# Fitting a Nanobody to a Surface of Strands and Loops

A protein surface that mixes nonpolar side chains, charged groups and exposed backbone poses a chemical problem: a binder must cover the greasy parts while compensating any polar group it strips of water. The site studied here was such a surface, on the TAR DNA-binding protein 43 N-terminal domain-containing protein from Meloidogyne, and the binder was a nanobody. All structures and binding outcomes were computed predictions, not assay measurements.

Target sequence: MANDENGLHVVNEDEEIGDQFILVLDPTDNDPVEILLSKDQTLPISSLEHAFPGAHGLKYKNPSTGGKRIVSFDDNKKAFVAPSDGWGGKLFDVIFQPKVPPIVSVSSGEFF

Starting nanobody: EVQLVESGGGLVQAGGSLRLSCVASGILVQYHFLAWYRQPPGNERDWVATILKPHTQYADSVKGRFTVSRDNAKNTLYLQMNSLEPEDTATYYCWDEPNNIWGQGTLVTVSS

Predicted starting complex, target first:
Amino acid sequence: MANDENGLHVVNEDEEIGDQFILVLDPTDNDPVEILLSKDQTLPISSLEHAFPGAHGLKYKNPSTGGKRIVSFDDNKKAFVAPSDGWGGKLFDVIFQPKVPPIVSVSSGEFF
Amino acid sequence: EVQLVESGGGLVQAGGSLRLSCVASGILVQYHFLAWYRQPPGNERDWVATILKPHTQYADSVKGRFTVSRDNAKNTLYLQMNSLEPEDTATYYCWDEPNNIWGQGTLVTVSS
Repeated sequence: MANDENGLHVVNEDEEIGDQFILVLDPTDNDPVEILLSKDQTLPISSLEHAFPGAHGLKYKNPSTGGKRIVSFDDNKKAFVAPSDGWGGKLFDVIFQPKVPPIVSVSSGEFF
Repeated sequence: EVQLVESGGGLVQAGGSLRLSCVASGILVQYHFLAWYRQPPGNERDWVATILKPHTQYADSVKGRFTVSRDNAKNTLYLQMNSLEPEDTATYYCWDEPNNIWGQGTLVTVSS
């Protein structure tokens, strides 16, 4: 459908927002928040940063192993991409910009 | 000791309904991220629904037909399944995310 220009009272980009969301734990009160995914099933970093200023990454508990896994980031889309087994069934934690920044790209847990 | 025990599975004709139960011990269902998964015969375990009140999430294949809920007094998680289809045939499991604990599963068979 057309861009949301004819309903611009809504700042959100309805065309980019899908019906699916993820639950991200708010570290200040341990209440989860719903963050909507884009229709292409990605989570723009701007959406995460809007909800959590200083957000840099996402992690979750892998249901298959019980271990922590970092969500992959697509630098071209400026967005997090779905885990191989999808977004659903996961409770996400935010990784904030650390004081000791790894300049090298942080990938799946090996640099911790 | 955390335990989850699923029940309520059985044989049902397409279009029918079932309600699954997951009775928990060693945790309080009201405070935990809990999910329903299902494993079709010969396939991987697939996510179905999540509850961390007030938030619920559903896989696209079950939206509008399945409802997850809980009864805090009975310490029980429910999955109400309506308009069942043969593709819903699977062993259904509940999962407790904080402890990475699974139940034994309950088999649902949907006949044509």

Residues are numbered sequentially along each chain, not by an antibody scheme. Each mutant was made from the best design so far, the incumbent.

## 1. Y31D+T56V

Binder Tyr31, in CDR1, had no steady target contact, and Thr56, in CDR2, grazed target Phe21. After Y31D+T56V, the binder was predicted to bind tighter and became the incumbent.

The pose shifted: Val56 lay against target Glu16 and formed backbone-to-backbone hydrogen bonds with Glu15 and Ile17, while binder His55 and Gln57 lost some contacts. Valine may have favored this strand-like pairing, but neither edit was tested alone.

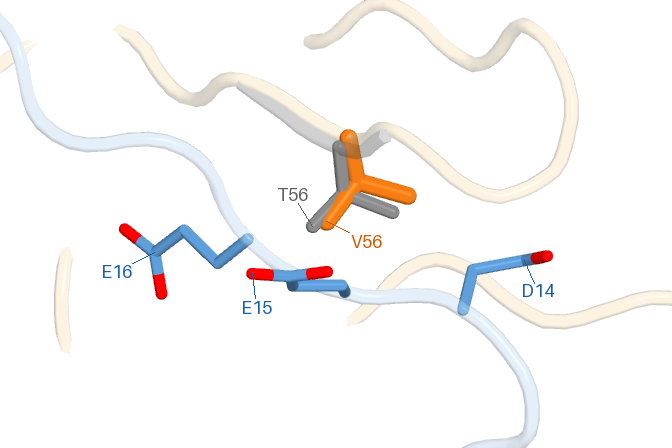
T56V near target Asp14, Glu15 and Glu16, with the old binder laid onto the new pose (old side chain gray, new orange, target blue). The close-ups each come from a single predicted structure, whose polar contacts are dashed; the text follows the consensus of the predictions, so the two can differ.

## 2. I51V

Binder Ile51, in CDR2, made no lasting contact with the target. The binder carrying I51V underperformed the incumbent in predicted binding.

Val51 touched target Leu8 in a shifted pose. The smaller side chain may have supported CDR2 less well.

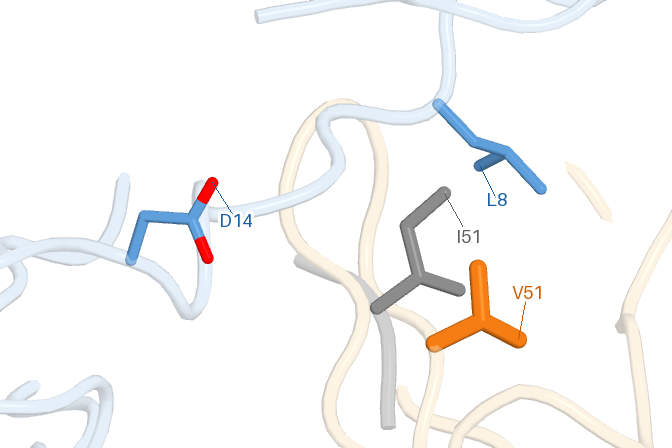
I51V with target Leu8 and Asp14.

## 3. V56H+P98G

Binder Val56 paired with the target backbone, and the backbone of Pro98, in CDR3, hydrogen-bonded to target Lys61. The model estimated that V56H+P98G greatly diminished binding.

No reliable pose emerged. Histidine might have disturbed the pairing, or glycine loosened CDR3.

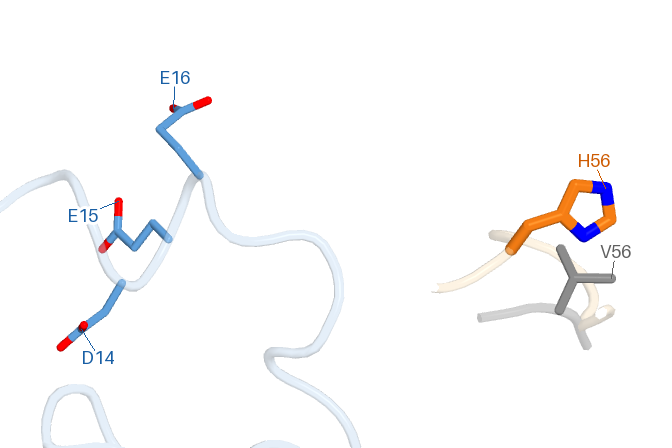
V56H with target Asp14, Glu15 and Glu16.

## 4. T50L

Binder Thr50, in CDR2, only brushed target Gly89. Against the incumbent, the T50L mutant was predicted to bind more weakly.

Leu50 rested on that glycine, while binder Phe33 lost contact with it. The larger nonpolar group may have crowded its neighbor while offering the target backbone no polar partner.

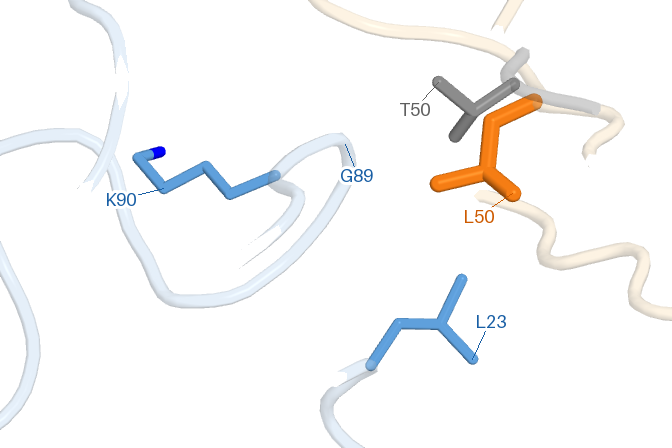
T50L with target Leu23, Gly89 and Lys90.

## 5. H55W

Binder His55, in CDR2, touched target Ile17, Leu23, Pro32 and Glu34, hydrogen-bonding to the last. After H55W, the binder was expected to bind more loosely.

Trp55 traded target Ile17 for Phe21 and lacked the hydrogen bond. The pose moved and binder Tyr37 left target Pro63, suggesting that the indole was too bulky.

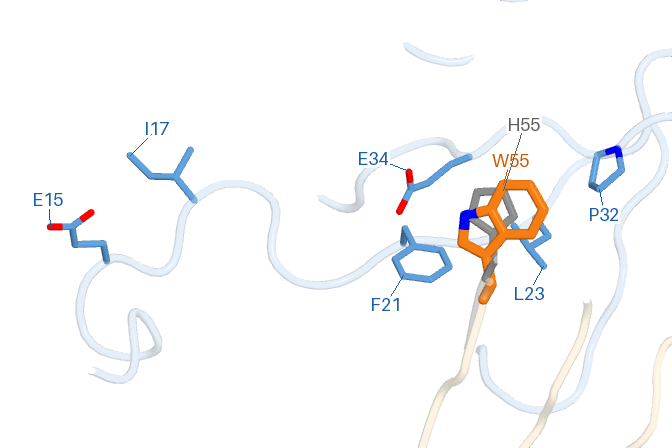
H55W with target Ile17, Phe21, Leu23, Pro32 and Glu34.

## 6. I51F

This edit put an aromatic ring in place of binder Ile51, which had no steady target partner. The mutant fell short of the incumbent in modelled binding.

Phe51 found no partner either, and in a shifted pose binder Leu52 parted from target Leu91. With both smaller and larger replacements failing, isoleucine probably helped to shape CDR2.

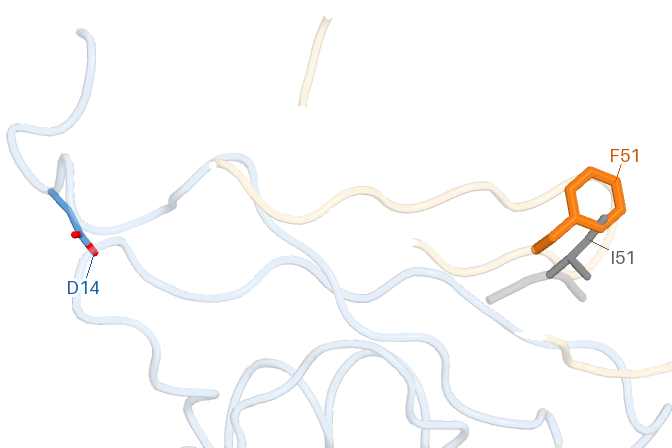
I51F with target Asp14.

## 7. P54E

Binder Pro54, in CDR2, shared a backbone-to-backbone hydrogen bond with target Glu15. The model estimated that P54E boosted binding, and the mutant became the incumbent.

The pose shifted, leaving Glu54 without a steady target contact. The contacts did not explain the gain.

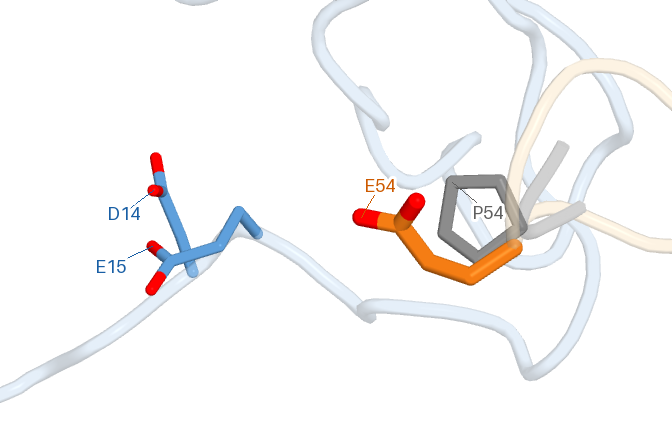
P54E with target Asp14 and Glu15.

## 8. E97T

Binder Glu97, in CDR3, lay against target Lys61 and hydrogen-bonded to it through the backbone. Compared with the incumbent, the E97T mutant was predicted to bind far more weakly.

Thr97 kept the bond but lost the packing. A short, branched side chain probably could not reach along the lysine, and it offered no opposite charge.

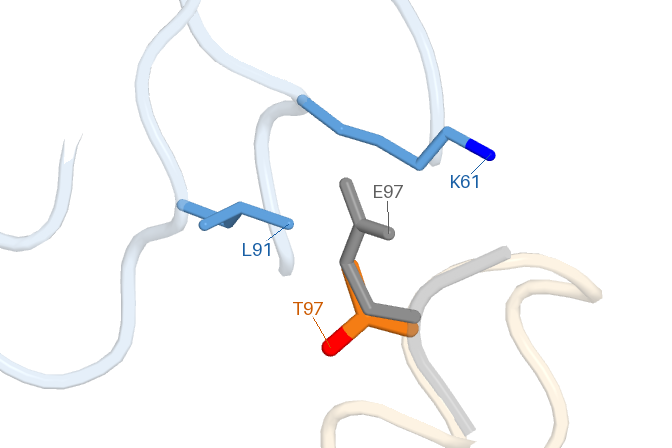
E97T with target Lys61 and Leu91.

## 9. P98W

Binder Pro98 met target Lys61 through a backbone hydrogen bond. After P98W, the binder was predicted to bind more loosely.

Trp98 preserved the bond and added contact with target Leu91. The extra surface perhaps failed to repay the loss of proline's restraint on the loop.

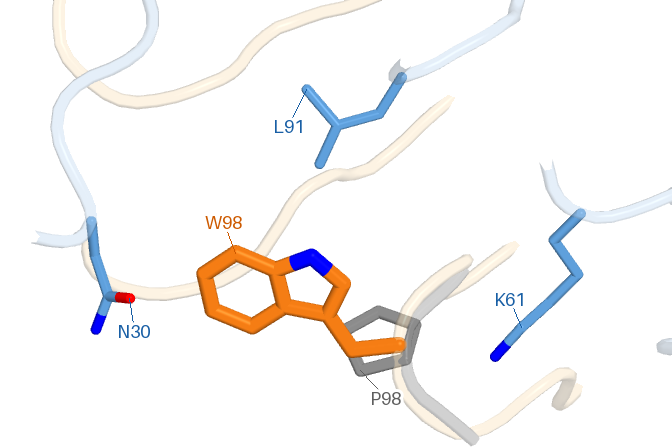
P98W with target Asn30, Lys61 and Leu91.

## 10. H55F

Binder His55 now sat against target Leu23, Pro32 and Glu34, still hydrogen-bonded to the glutamate. The binder carrying H55F roughly matched the incumbent in predicted binding, and histidine was retained.

Phe55 kept the packing without the bond. Taken with H55W, this suggested that ring size mattered more here than polarity.

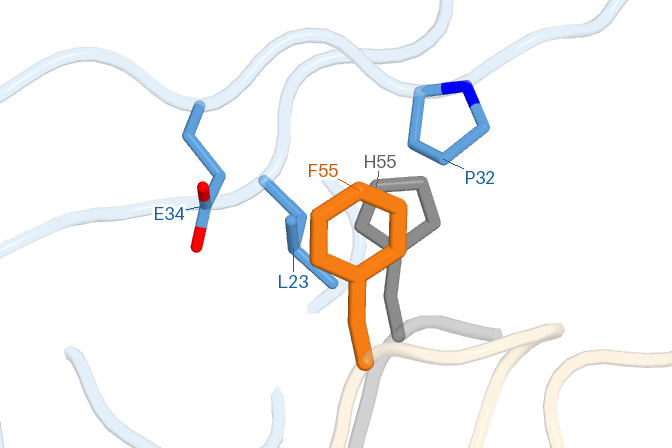
H55F with target Leu23, Pro32 and Glu34.

## 11. W95R

Trp95, in the binder's framework, pressed against target Pro63. The model estimated that W95R sharply diminished binding.

Arg95 scarcely reached the proline, binder Glu97 lost target Lys61, and binder Asn100 lost target Gly66. Aromatic faces suit proline rings, and this one may also have braced CDR3.

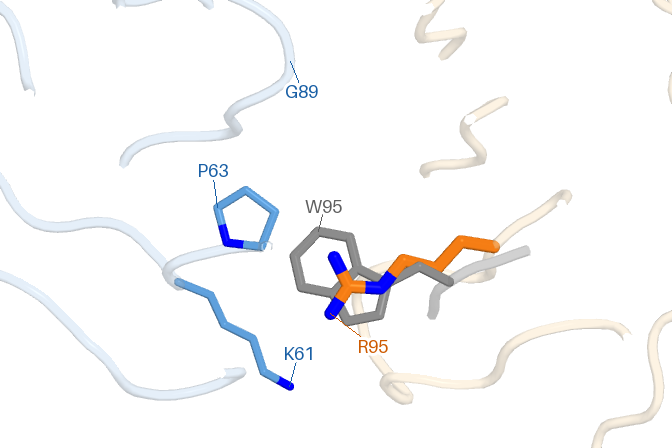
W95R with target Lys61, Pro63 and Gly89.

## 12. F33H+K53F

Binder Phe33, in CDR1, covered target Gly89, Lys90 and Leu91, while Lys53, in CDR2, formed a salt bridge with target Asp31. Against the incumbent, the F33H+K53F mutant had far weaker computed binding.

It could not be placed with confidence. The more polar ring, the missing positive charge or both could have been responsible.

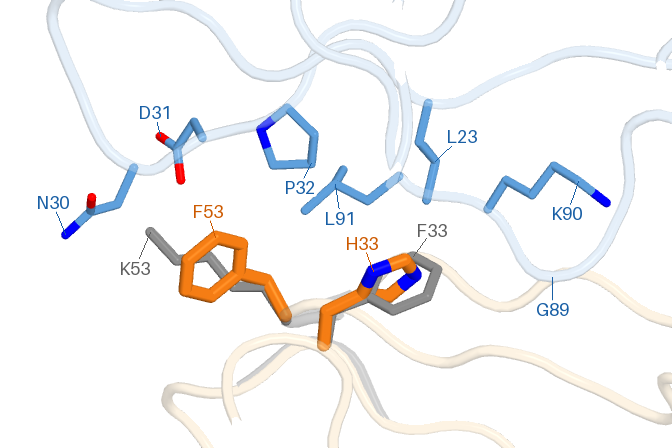
F33H+K53F laid onto the earlier design's pose, with target Asp31, Gly89, Lys90 and Leu91.

## 13. F33Q+N100Y

Binder Phe33 lay across the target's Gly89 loop, and Asn100, in CDR3, touched target Gly66. After F33Q+N100Y, the binder was expected to bind much more loosely.

Again the pose was uncertain. Both mutants lacking Phe33 had fared badly, hinting that its nonpolar ring mattered, although each carried another edit.

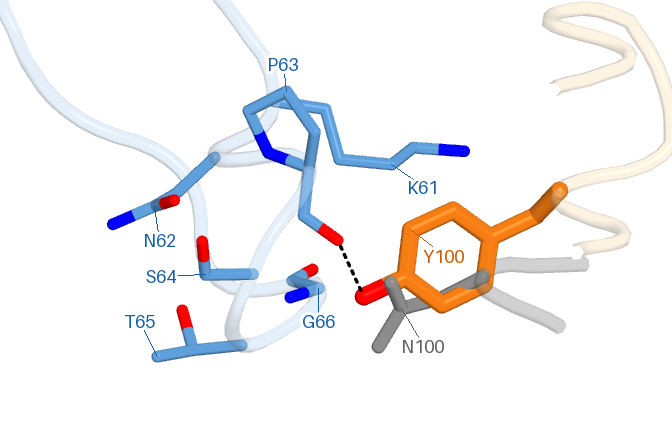
N100Y with the target stretch from Lys61 to Gly66.

## 14. T50N

Binder Thr50 still made only glancing contact with target Gly89. The binder carrying T50N outperformed the incumbent in predicted binding and replaced it.

Asn50 hydrogen-bonded to the backbone of that glycine. Glycine leaves its peptide groups accessible, and the amide apparently supplied both the reach that threonine lacked and the polarity that leucine lacked.

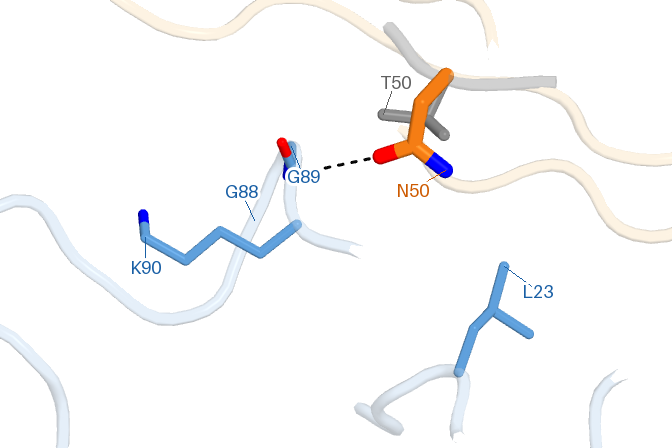
T50N with target Leu23, Gly88, Gly89 and Lys90.

## 15. N50R+P98A

Binder Asn50 bonded to the backbone of target Gly89, and binder Pro98 to target Lys61. The model estimated that N50R+P98A severely diminished binding.

Arg50 lost its bond and lay against target Leu23, which also gained binder Leu52 and lost binder Gln57. Ala98 kept its backbone bond. Arginine was plausibly too long, though removing proline may have contributed.

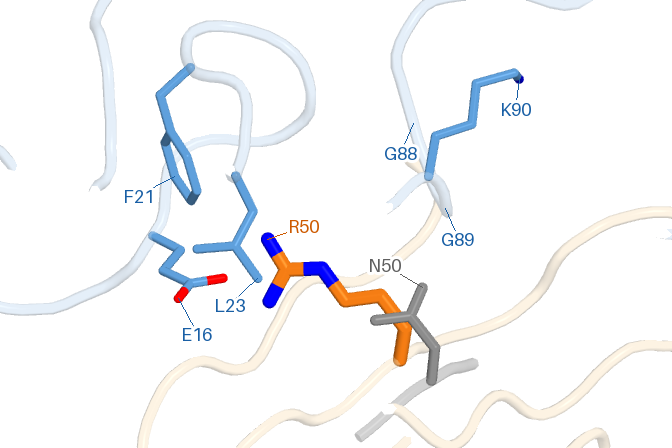
N50R with target Phe21, Leu23 and Gly89.

## 16. E97K

This edit reversed the charge of binder Glu97, which lay beside target Lys61. Relative to the incumbent, the mutant was predicted to bind more weakly.

Lys97 kept the bond and packing and also reached target Leu91, but binder Tyr37 and Trp102 lost hydrogen bonds to the target backbone. Length may explain why lysine fared better than threonine, and charge repulsion why it trailed glutamate.

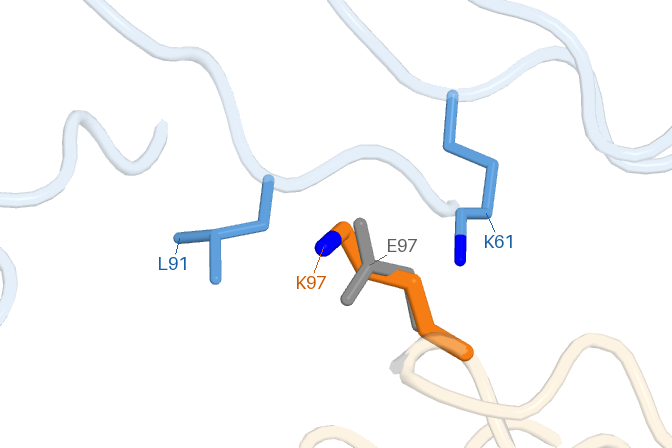
E97K with target Lys61 and Leu91.

## 17. N50G+N100T

Binder Asn50 held the backbone of target Gly89, and binder Asn100 rested on target Gly66. After N50G+N100T, the binder was predicted to bind more loosely.

Thr100 kept its contact, but Gly50 had no steady partner, the pose shifted, and binder Tyr37 lost its own bond to target Gly89. The contacts pointed toward position 50, without isolating it.

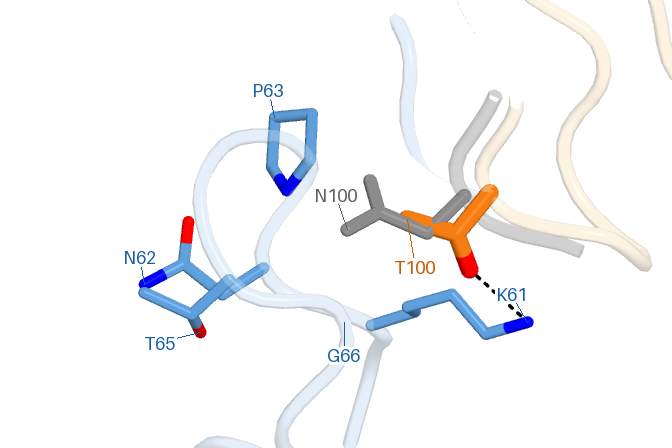
N100T with target Lys61, Pro63, Thr65 and Gly66.

## What the target wants from a binder

The best design was mutant 14, carrying Y31D+T50N+P54E+T56V. It was predicted to bind far better than the starting nanobody, through a confidently modelled interface.

Final sequence: EVQLVESGGGLVQAGGSLRLSCVASGILVQDHFLAWYRQPPGNERDWVANILKEHVQYADSVKGRFTVSRDNAKNTLYLQMNSLEPEDTATYYCWDEPNNIWGQGTLVTVSS

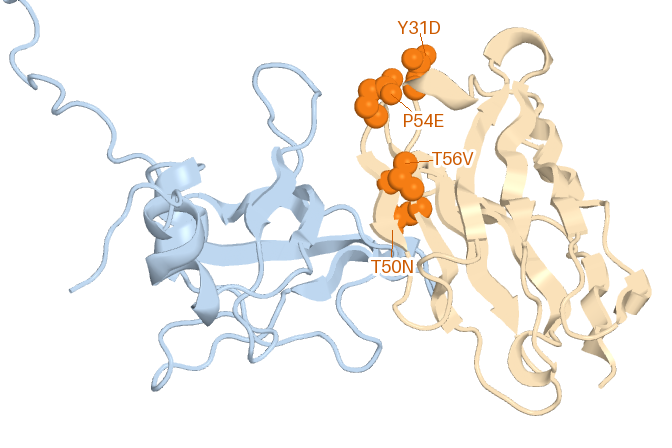
The final complex, target pale blue and binder pale orange, with side chains that differ from the start as orange spheres.

The predictions favored aromatic cover for the target's loops: binder Phe33 and Trp47 around target Gly89, and binder Tyr37, Trp95 and Trp102 around target Pro63. They also favored hydrogen bonds to exposed target backbone, notably from a short amide at binder position 50. Elsewhere on the binder, they preferred isoleucine at 51, a single aromatic ring at 55, a long acidic side chain at 97 and proline at 98. Glu54 was favored for reasons unknown, and Val56 was supported only together with binder Asp31.

The predictions argued against bulk at binder positions 50 and 55, shortening or reversing the charge at 97, arginine at 95 and, less certainly, polar replacements for Phe33. An added contact was no guarantee of better predicted binding, especially when established contacts were lost.